The target is an ester cyclase from unclassified Chloroflexota.

Target sequence: MGKYEAASRKFADTFNKHDLDGLAKLYAEDAVAYDPMYPEPLRGREAIRKDAAGFFRGFPDIRMEVITTLEKDDLNGADEIRMTGTQTGPLETPTGQVLPPTNKRVEMRGSGFARLNERGEIVEERRYYDVATLLRQLGITPEMAEEPAGVKR

Starting binder: SNLEGMIIFQQFFSLMKPIIDKLFGDDDSDDDVDVEELDRNPGLAEILRNYARYILANPDKYSEVSLRKARRQLRLLEEWFASR

Co-folded model of the target and the binder:
């Protein structure tokens, strides 16, 4: 089993325990994570930890399943994942707005690329998932975000 | 797409802010949820009920005015749901 695949399995196990301290330690201290929900990347363990803490708070039952792992080499690879959970807690946006608990179940497919250092820590992570699909599952649709201009009633 | 999703998310909160301020704001307004609008948009009713419940679950974060408004709007929303 390659170093990347072992790191991927350890990440999923740590995530599924909701072990915030353990999860943060899987990243290098100066790690950078690119995530579609954030306009600027997450930089450093503290930002990454806060993101995970918010996610676990919003979805206390969240679970990650690794579907496929593709290794480019020992330190570089990609994963296809499935995330499932129910929003029974509040979610905060990066800009500080709060989405109250919706009690809606989500099932999201996504992928990610990661680069590790020689110690096996994540130094760079790029996350990919469909934000619009996530919002729809939470009951937020394009119709709610827009009002037709110039429409007579 | 992710850019489209982020735009939808920001526009949703922009739309919700004036509604939340009207129904739950710390001011003298006595506006109630518009039942005809809820009939056209049942998803909005669900979202507003979630906001009312969240405000009432976090009384240390809200004024007494906002808490009273949330109790009133929650009663109206529950009546609307019960009539469905």
């Amino acid at each position: 089993m390659g170093k990347y695949e072992a790191a991927s399995r350890k990440f999923a196990d740590t995530f599924n325990k909701h072990d915030l301290d353990g999860l943060a330690k899987l990243y290098a201290e100066d790690a950078v994570a690119y995530d579609p929900m954030y306009p600027e990347p997450l930089r450093g363990r503290e930002a990454i930890r806060k993101d995970a803490a918010g996610f676990f708070r919003g979805f206390p039952d969240i679970r990650m399943e690794v579907i496929t792992t593709l290794e480019k080499d020992d330190l570089n690879g990609a994963d296809e994942i499935r995330m499932t959970g129910t929003q029974t807690g509040p979610l905060e946006t990066p800009t500080g707005q709060v989405l109250p608990p919706t009690n809606k179940r989500v099932e999201m497919r996504g992928s990610g690329f990661a680069r590790l250092n020689e110690r096996g820590e994540i130094v760079e992570e790029r996350r990919y998932y469909d934000v619009a699909t996530l919002l729809r599952q939470l009951g937020i649709t394009p119709e709610m975000a827009e009002e037709p201009a110039g429409v007579k009633r | 797409s992710n850019l489209e999703g982020m735009i939808i998310f920001q526009q949703f909160f922009s739309l919700m802010k004036p509604i939340i301020d009207k129904l739950f704001g710390d001011d003298d307004s006595d506006d109630d949820v518009d039942v005809e609008e809820l009939d056209r948009n049942p998803g909005l009713a669900e979202i507003l009920r979630n906001y009312a419940r969240y405000i009432l679950a976090n009384p240390d974060k809200y004024s007494e005015v906002s808490l009273r408004k949330a109790r009133r709007q929650l009663r109206l929303l529950e009546e609307w749901f019960a009539s469905r």

All structures and outcomes described here are computed predictions, untested by experiment.

The first variant makes Met6→Gly + Gln11→Ile in the starting binder, where Met6 rests on target Met37 and Gln11 on target Ala145. For binding, the pair is predicted to be detrimental. Both new residues only graze the target, and binder Ile8 leaves target Leu135 and Pro142. Removing the methionine side chain may loosen this end of the binder. The start remains the incumbent.

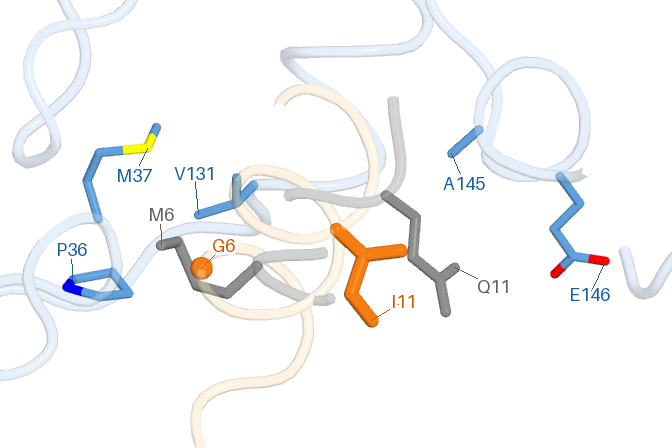
Met6→Gly + Gln11→Ile near target Met37 and Ala145, with old side chains gray, new ones orange and target residues blue. In every panel, a dashed line is a polar contact in that particular model; the discussion ignores those that don't recur across predictions.

Phe12→Tyr + Asn41→Met alters a first-helix ring lying against target Ile140 and Met144, and a loop residue that brushes the same methionine. Adding these mutations should weaken binding. The pose shifts: Tyr12 meets target Leu99 and Ile140, Met41 takes over target Met144, and binder Asn2 loses its hydrogen bonds. The added hydroxyl may suit this nonpolar patch poorly.

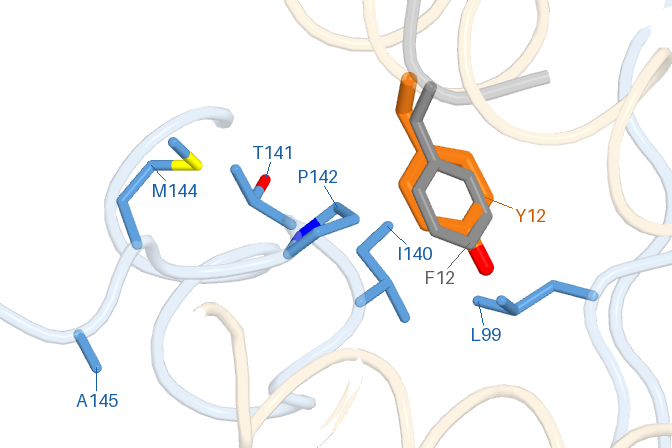
Phe12→Tyr among target Leu99, Ile140 and Met144.

Phe12→Tyr + Asn50→Arg pairs the same ring change with one in the third helix, where Asn50 skims target Pro100, Pro101 and Thr102. Introducing them is expected to lower binding. Tyr12 keeps the phenylalanine's partners and Arg50 lies on target Pro100 and Thr102, but the binder moves and its Glu46 loses a salt bridge to target Lys104. Tyrosine is the common suspect, though neither variant isolates it.

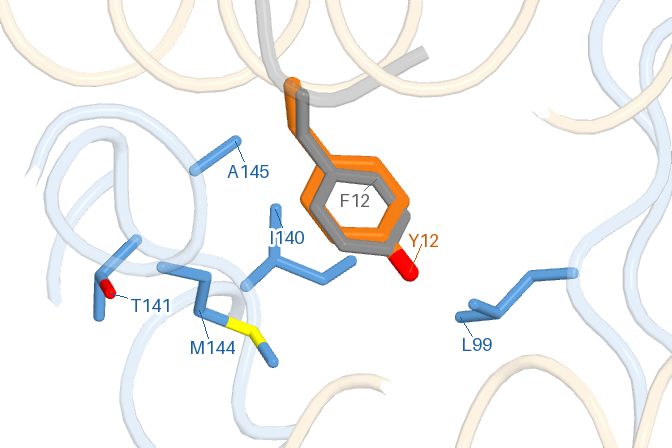
Phe12→Tyr beside target Leu99, Ile140, Thr141 and Met144.

Phe13→Met + Tyr54→Ala replaces two rings, the first touching target Thr93, Gln97 and Val98, the second target Pro90, Val98 and Pro100. The computed effect on affinity is detrimental. Met13 holds only target Gln97, and Ala54 scarcely reaches the surface. Neither covers target Val98, so lost nonpolar packing is a likely cause.

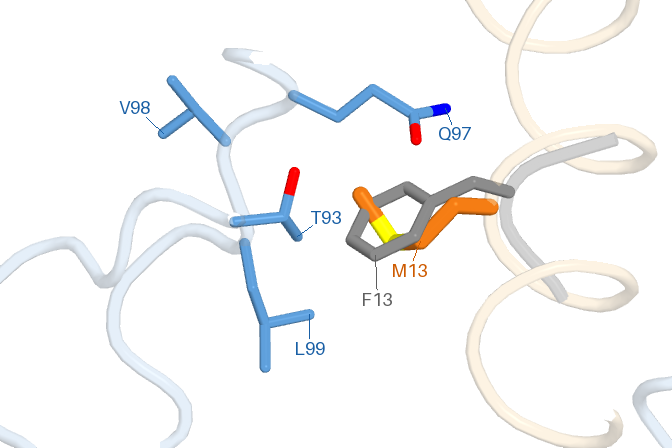
Phe13→Met beside target Thr93, Gln97 and Val98.

Phe9→Leu + Gln10→Asp changes neighbours in the first helix. Phe9 contacts target Met37, Thr93 and Leu135, while Gln10 has no lasting partner. With both in place, the binder is predicted to outperform the incumbent, and they are carried forward. Leu9 retains only target Leu135, Asp10 is still unengaged, and binder Glu4 gains target Ala132. These contacts do not readily explain the gain.

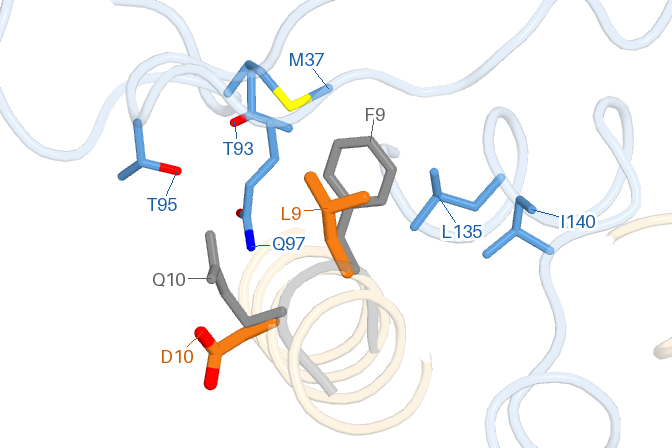
Phe9→Leu + Gln10→Asp near target Met37, Thr93 and Leu135.

In Ser1→His + Glu46→Ala, the outgoing serine hydrogen-bonds through its backbone to target Asp130, and the glutamate pairs with target Lys104. Carrying these mutations, the binder is impaired in modelled binding. Neither replacement holds a contact, and binder Ile47 leaves target Met144. Losing the charge pair plausibly contributes, although the terminal change may too.

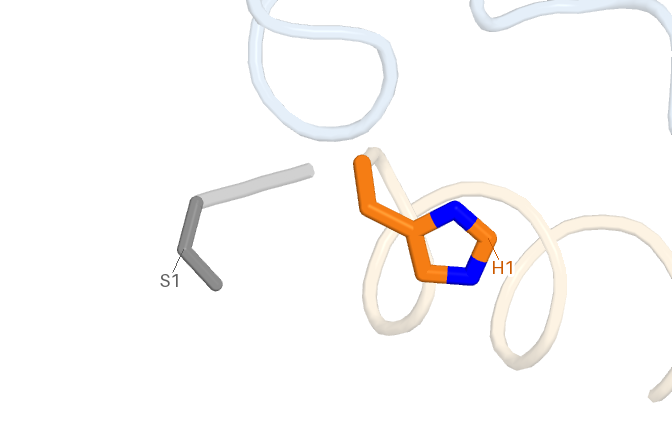
Ser1→His, with the old binder laid onto the new pose and no target residue close enough to draw.

Gly5→Phe puts a ring at a loop position that lightly touches target Val131, Ala132 and Leu135. For binding, it is predicted to be detrimental. Phe5 settles against target Met37, Val131 and Leu135, but the pose shifts and binder Glu4, Met6 and Leu9 lose their packing. The ring seems to compete with its neighbours for the same surface.

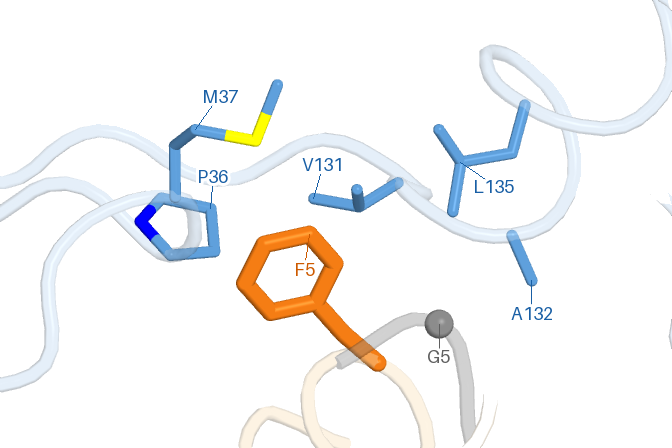
Gly5→Phe among target Met37, Val131 and Leu135.

Ile8→Pro + Ile47→Phe replaces one isoleucine resting on target Leu135 and Pro142 and another on target Met144. Adding the pair should tighten binding, and this variant becomes the incumbent. In a shifted pose, Pro8 sits on target Val131, Phe47 spans target Leu99, Ile140 and Met144, and binder Leu9 gains target Met37 and Thr93. Proline is often tolerated at the start of a helix, and the larger ring may fill the nonpolar patch better; either could be responsible.

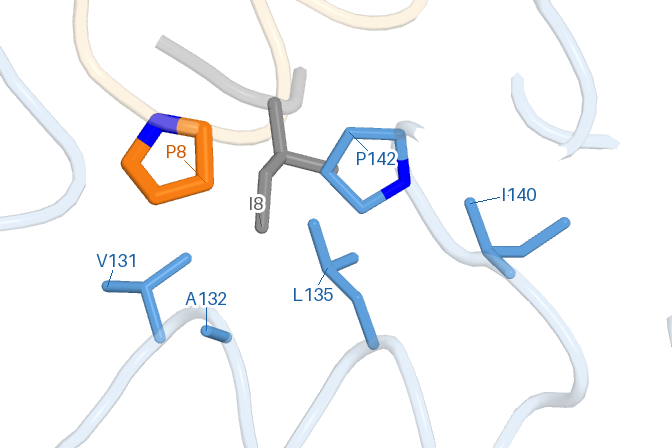
Ile8→Pro near target Val131, Leu135 and Pro142.

Phe13→Asp + Leu15→Ile changes the ring now lying along target Thr93, Gln97, Val98 and Leu99, and a leucine touching target Ala145. Introducing them is expected to lower binding sharply. No reliable pose emerges, so new contacts cannot be read. Burying a charge where the ring sat is probably costly, and branched isoleucine also suits a helix less well than leucine.

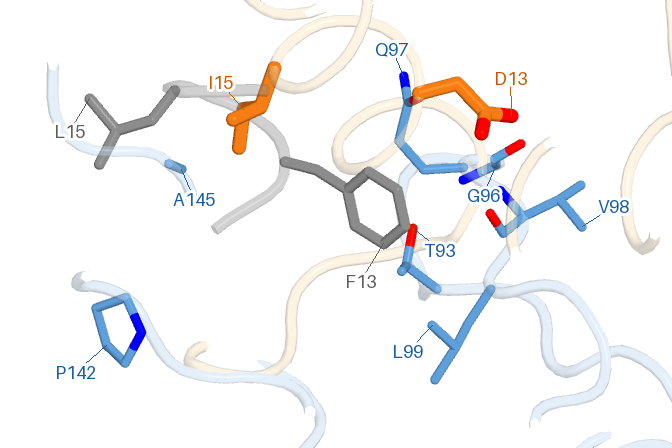
Phe13→Asp + Leu15→Ile laid onto the incumbent's pose, near target Gln97, Leu99 and Ala145.

Phe12→Leu + Tyr51→Gln exchanges one ring on target Ile140, Thr141 and Met144 and another on target Pro100. The computed effect on affinity is strongly detrimental. The binder cannot be placed with confidence, perhaps because two helices give up broad nonpolar contacts at once.

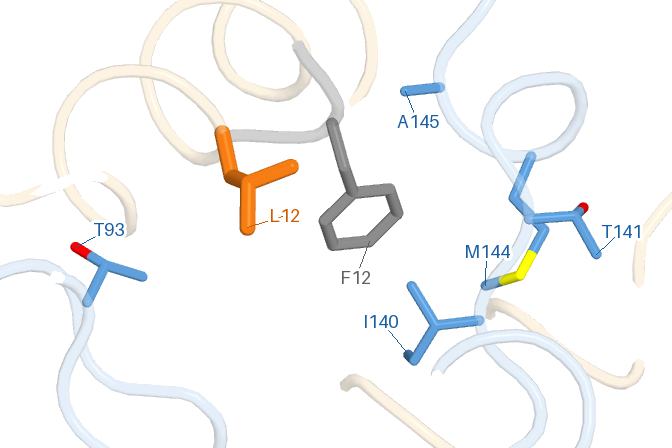
Phe12→Leu laid onto the incumbent's pose, beside target Ile140, Thr141 and Met144.

Asp10→His + Gly43→Phe enlarges two residues in glancing contact, Asp10 with target Thr93 and Thr95, and Gly43 with target Met144. With both in place, the binder is predicted to fall far below the incumbent. Phe43 presses on target Met144, the pose shifts, and binder Asn41 loses its hydrogen bond to that residue's backbone. His10 remains marginal. Crowding at position 43, loss of the aspartate or both could be to blame.

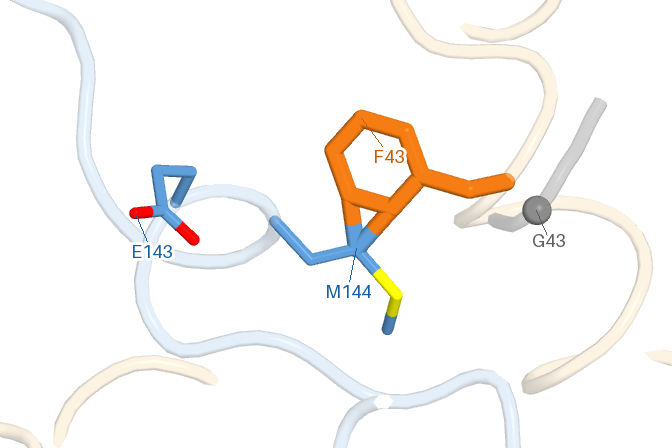
Gly43→Phe beside target Glu143 and Met144.

Ile7→Gly removes a loop side chain that leans on target Met37. Carrying it, the binder improves in modelled binding, and the mutation is kept. Gly7 makes little contact itself, but binder Pro8 takes up target Met37 and binder Asp10 now hydrogen-bonds to target Thr93. A smaller, more flexible residue apparently lets the adjoining helix seat better.

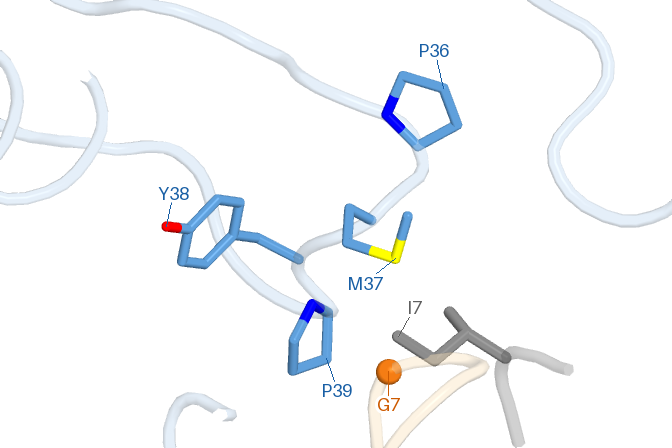
Ile7→Gly near target Met37 and Pro39.

Gly7→Phe + Gly43→Tyr gives rings to two glycines, one just reaching target Met37 and Pro39, the other target Met144. For binding, the combination is predicted to be detrimental. Phe7 meets target Tyr38 and Pro39, and Tyr43 target Gly139 and Met144, but binder Asp10 and Asn41 lose hydrogen bonds to the target backbone. The extra packing seems not to repay what it displaces.

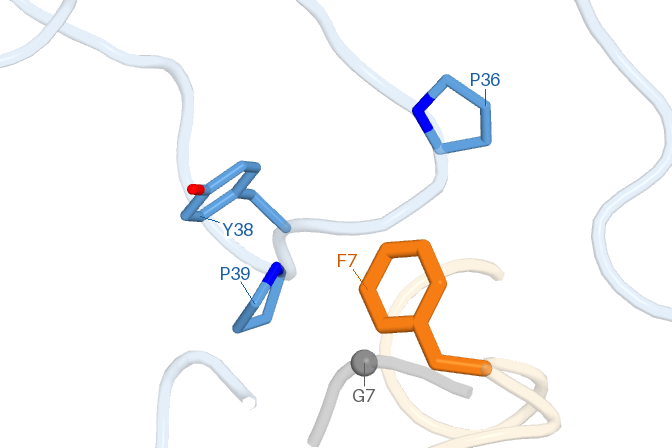
Gly7→Phe near target Tyr38 and Pro39, with the old binder laid onto the new pose.

Phe13→Leu + Leu44→Arg replaces the ring on target Thr93, Gln97, Val98 and Leu99, and a leucine that hardly reaches target Met144. Adding them should tighten binding, and both pass into the incumbent. Arg44 hydrogen-bonds to the backbone of target Met144 and Glu146, Leu13 keeps all the ring's partners but Thr93, and binder Asp10 and Ser14 gain hydrogen bonds to target Gln97. Arginine's long reach suits exposed carbonyls, and leucine may let the helix approach more closely, but their shares cannot be separated.

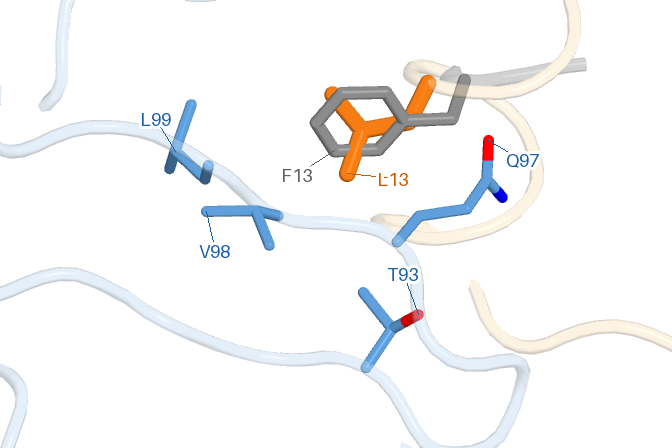
Phe13→Leu beside target Gln97, Val98 and Leu99.

Phe47→Met + Tyr51→Phe alters the third helix, where Phe47 touches target Leu99 and Met144 and Tyr51 covers target Pro100. Introducing them is expected to leave binding about the same, so the incumbent stays. Both replacements keep those partners, suggesting that nonpolar bulk matters more than a ring at position 47 or a hydroxyl at 51.

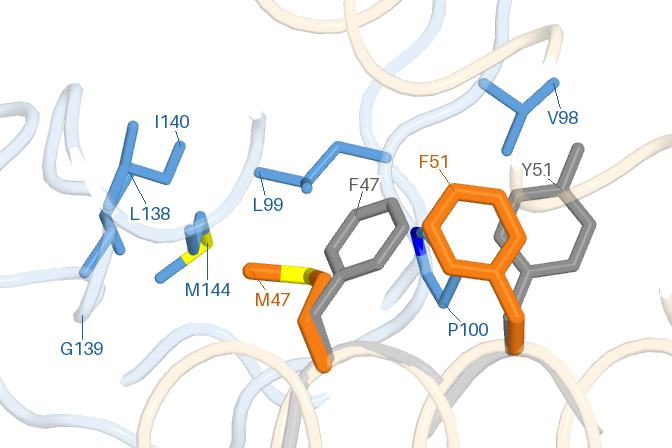
Phe47→Met + Tyr51→Phe near target Leu99, Pro100 and Met144.

Asp10→Thr + Tyr54→Ile changes the aspartate, now hydrogen-bonded to target Thr93, Thr95 and Gln97, and the ring over target Pro90, Val98 and Pro100. The computed effect on affinity is a large loss. Thr10 merely brushes the target loop, and Ile54 keeps the prolines but misses target Val98. A lone hydroxyl probably cannot replace a carboxylate that accepts several hydrogen bonds, though the lost ring may also count.

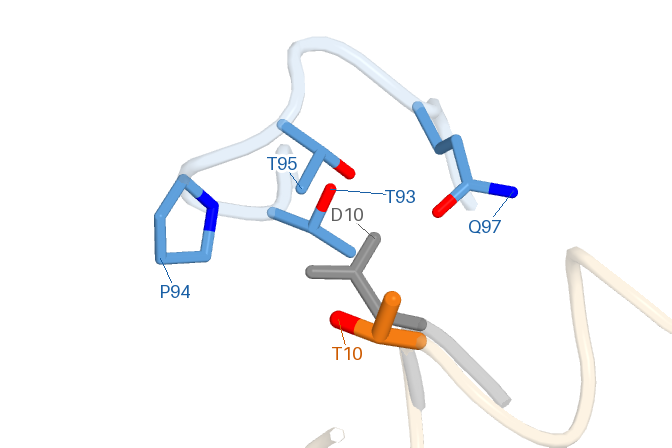
Asp10→Thr beside target Thr93, Thr95 and Gln97.

Leu13→Lys + Leu15→Glu puts charges in place of one leucine on target Gln97, Val98 and Leu99 and another on target Ala145. With these in place, the binder is predicted to underperform the incumbent by a wide margin. Lys13 touches only target Thr93 and Gln97, Glu15 makes scant contact, and binder Asp10 loses target Thr93. As with aspartate at position 13, charge appears ill suited to this largely nonpolar surface.

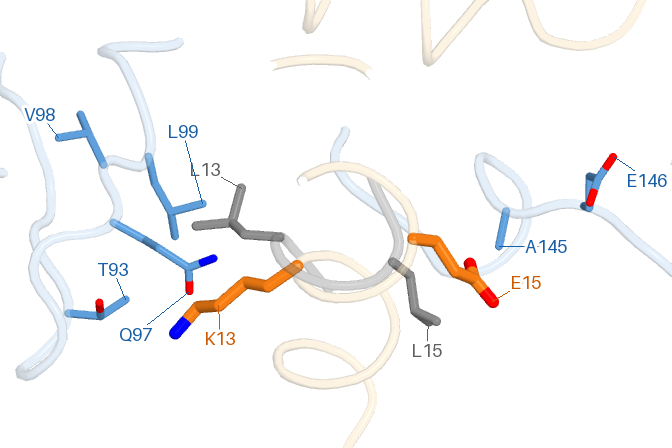
Leu13→Lys + Leu15→Glu near target Gln97, Val98, Leu99 and Ala145.

Asn50→Phe enlarges a residue at the fringe of target Pro100, Pro101 and Thr102. Carrying it, the binder is impaired in modelled binding. Phe50 lies against target Thr102 and Lys104 with no evident loss elsewhere, so the contacts leave the result unexplained. This polar edge may simply offer a ring little.

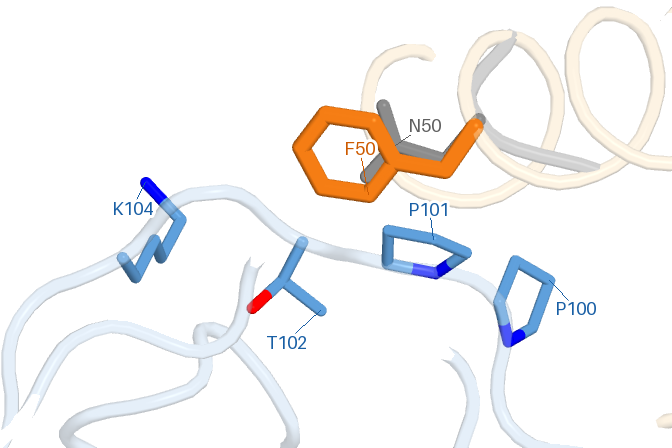
Asn50→Phe near target Pro100, Thr102 and Lys104.

Asp10→His + Tyr51→Gln replaces the hydrogen-bond partner of target Thr93, Thr95 and Gln97 and the ring on target Pro100. For binding, the pair is predicted to be severely detrimental. No dependable pose results. Each mutation also appears in an earlier large loss, but never alone, so disruption of either the polar network or the proline contact could dominate.

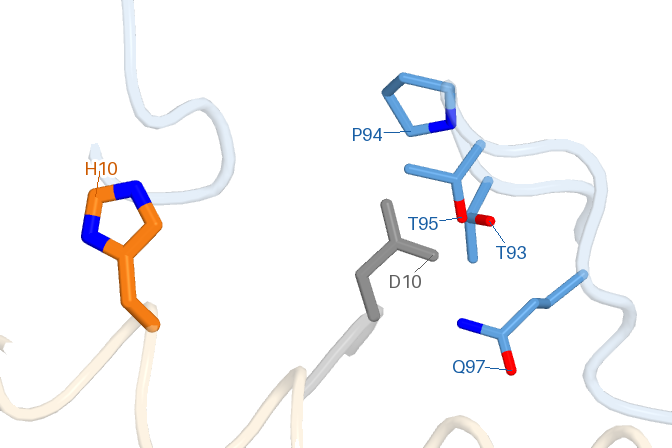
Asp10→His laid onto the incumbent's pose, beside target Thr93, Thr95 and Gln97.

The best design overall carries Ile7→Gly + Ile8→Pro + Phe9→Leu + Gln10→Asp + Phe13→Leu + Leu44→Arg + Ile47→Phe. It is predicted to bind far better than the start, with a confidently modelled interface.

Final binder: SNLEGMGPLDQFLSLMKPIIDKLFGDDDSDDDVDVEELDRNPGRAEFLRNYARYILANPDKYSEVSLRKARRQLRLLEEWFASR

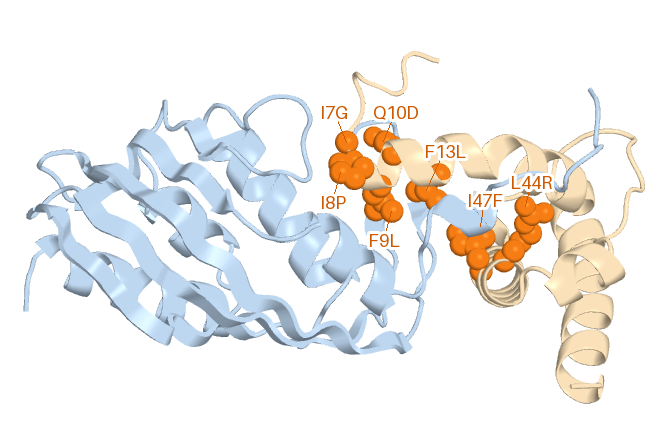
The final complex, with the target pale blue, the binder pale orange and side chains that differ from the start as orange spheres.

The predictions favor a nonpolar face on the binder's first and third helices, edged with hydrogen bonds. In the first helix, that means Pro8 on target Met37 and Val131, Leu9 on target Thr93 and Leu99, Phe12 on target Ile140 and Met144, and Leu13 along target Gln97 to Leu99. In the third, it means phenylalanine or methionine at 47 against target Leu99 and Met144, and aromatic rings at 51 and 54 around target Pro100. The favored polar contacts are Asp10 with target Thr93, Thr95 and Gln97, Asn41 and Arg44 with the backbone around target Met144, and Glu46 with target Lys104.

The predictions disfavor charge at binder positions 13 and 15, tyrosine or leucine at 12, histidine or threonine at 10, and loss of the rings at 51 and 54, although all of these readings rest on paired mutations. They also favor keeping glycine at 5, 7 and 43 and asparagine at 50: variants with bulkier residues there make new contacts, yet have weaker predicted binding.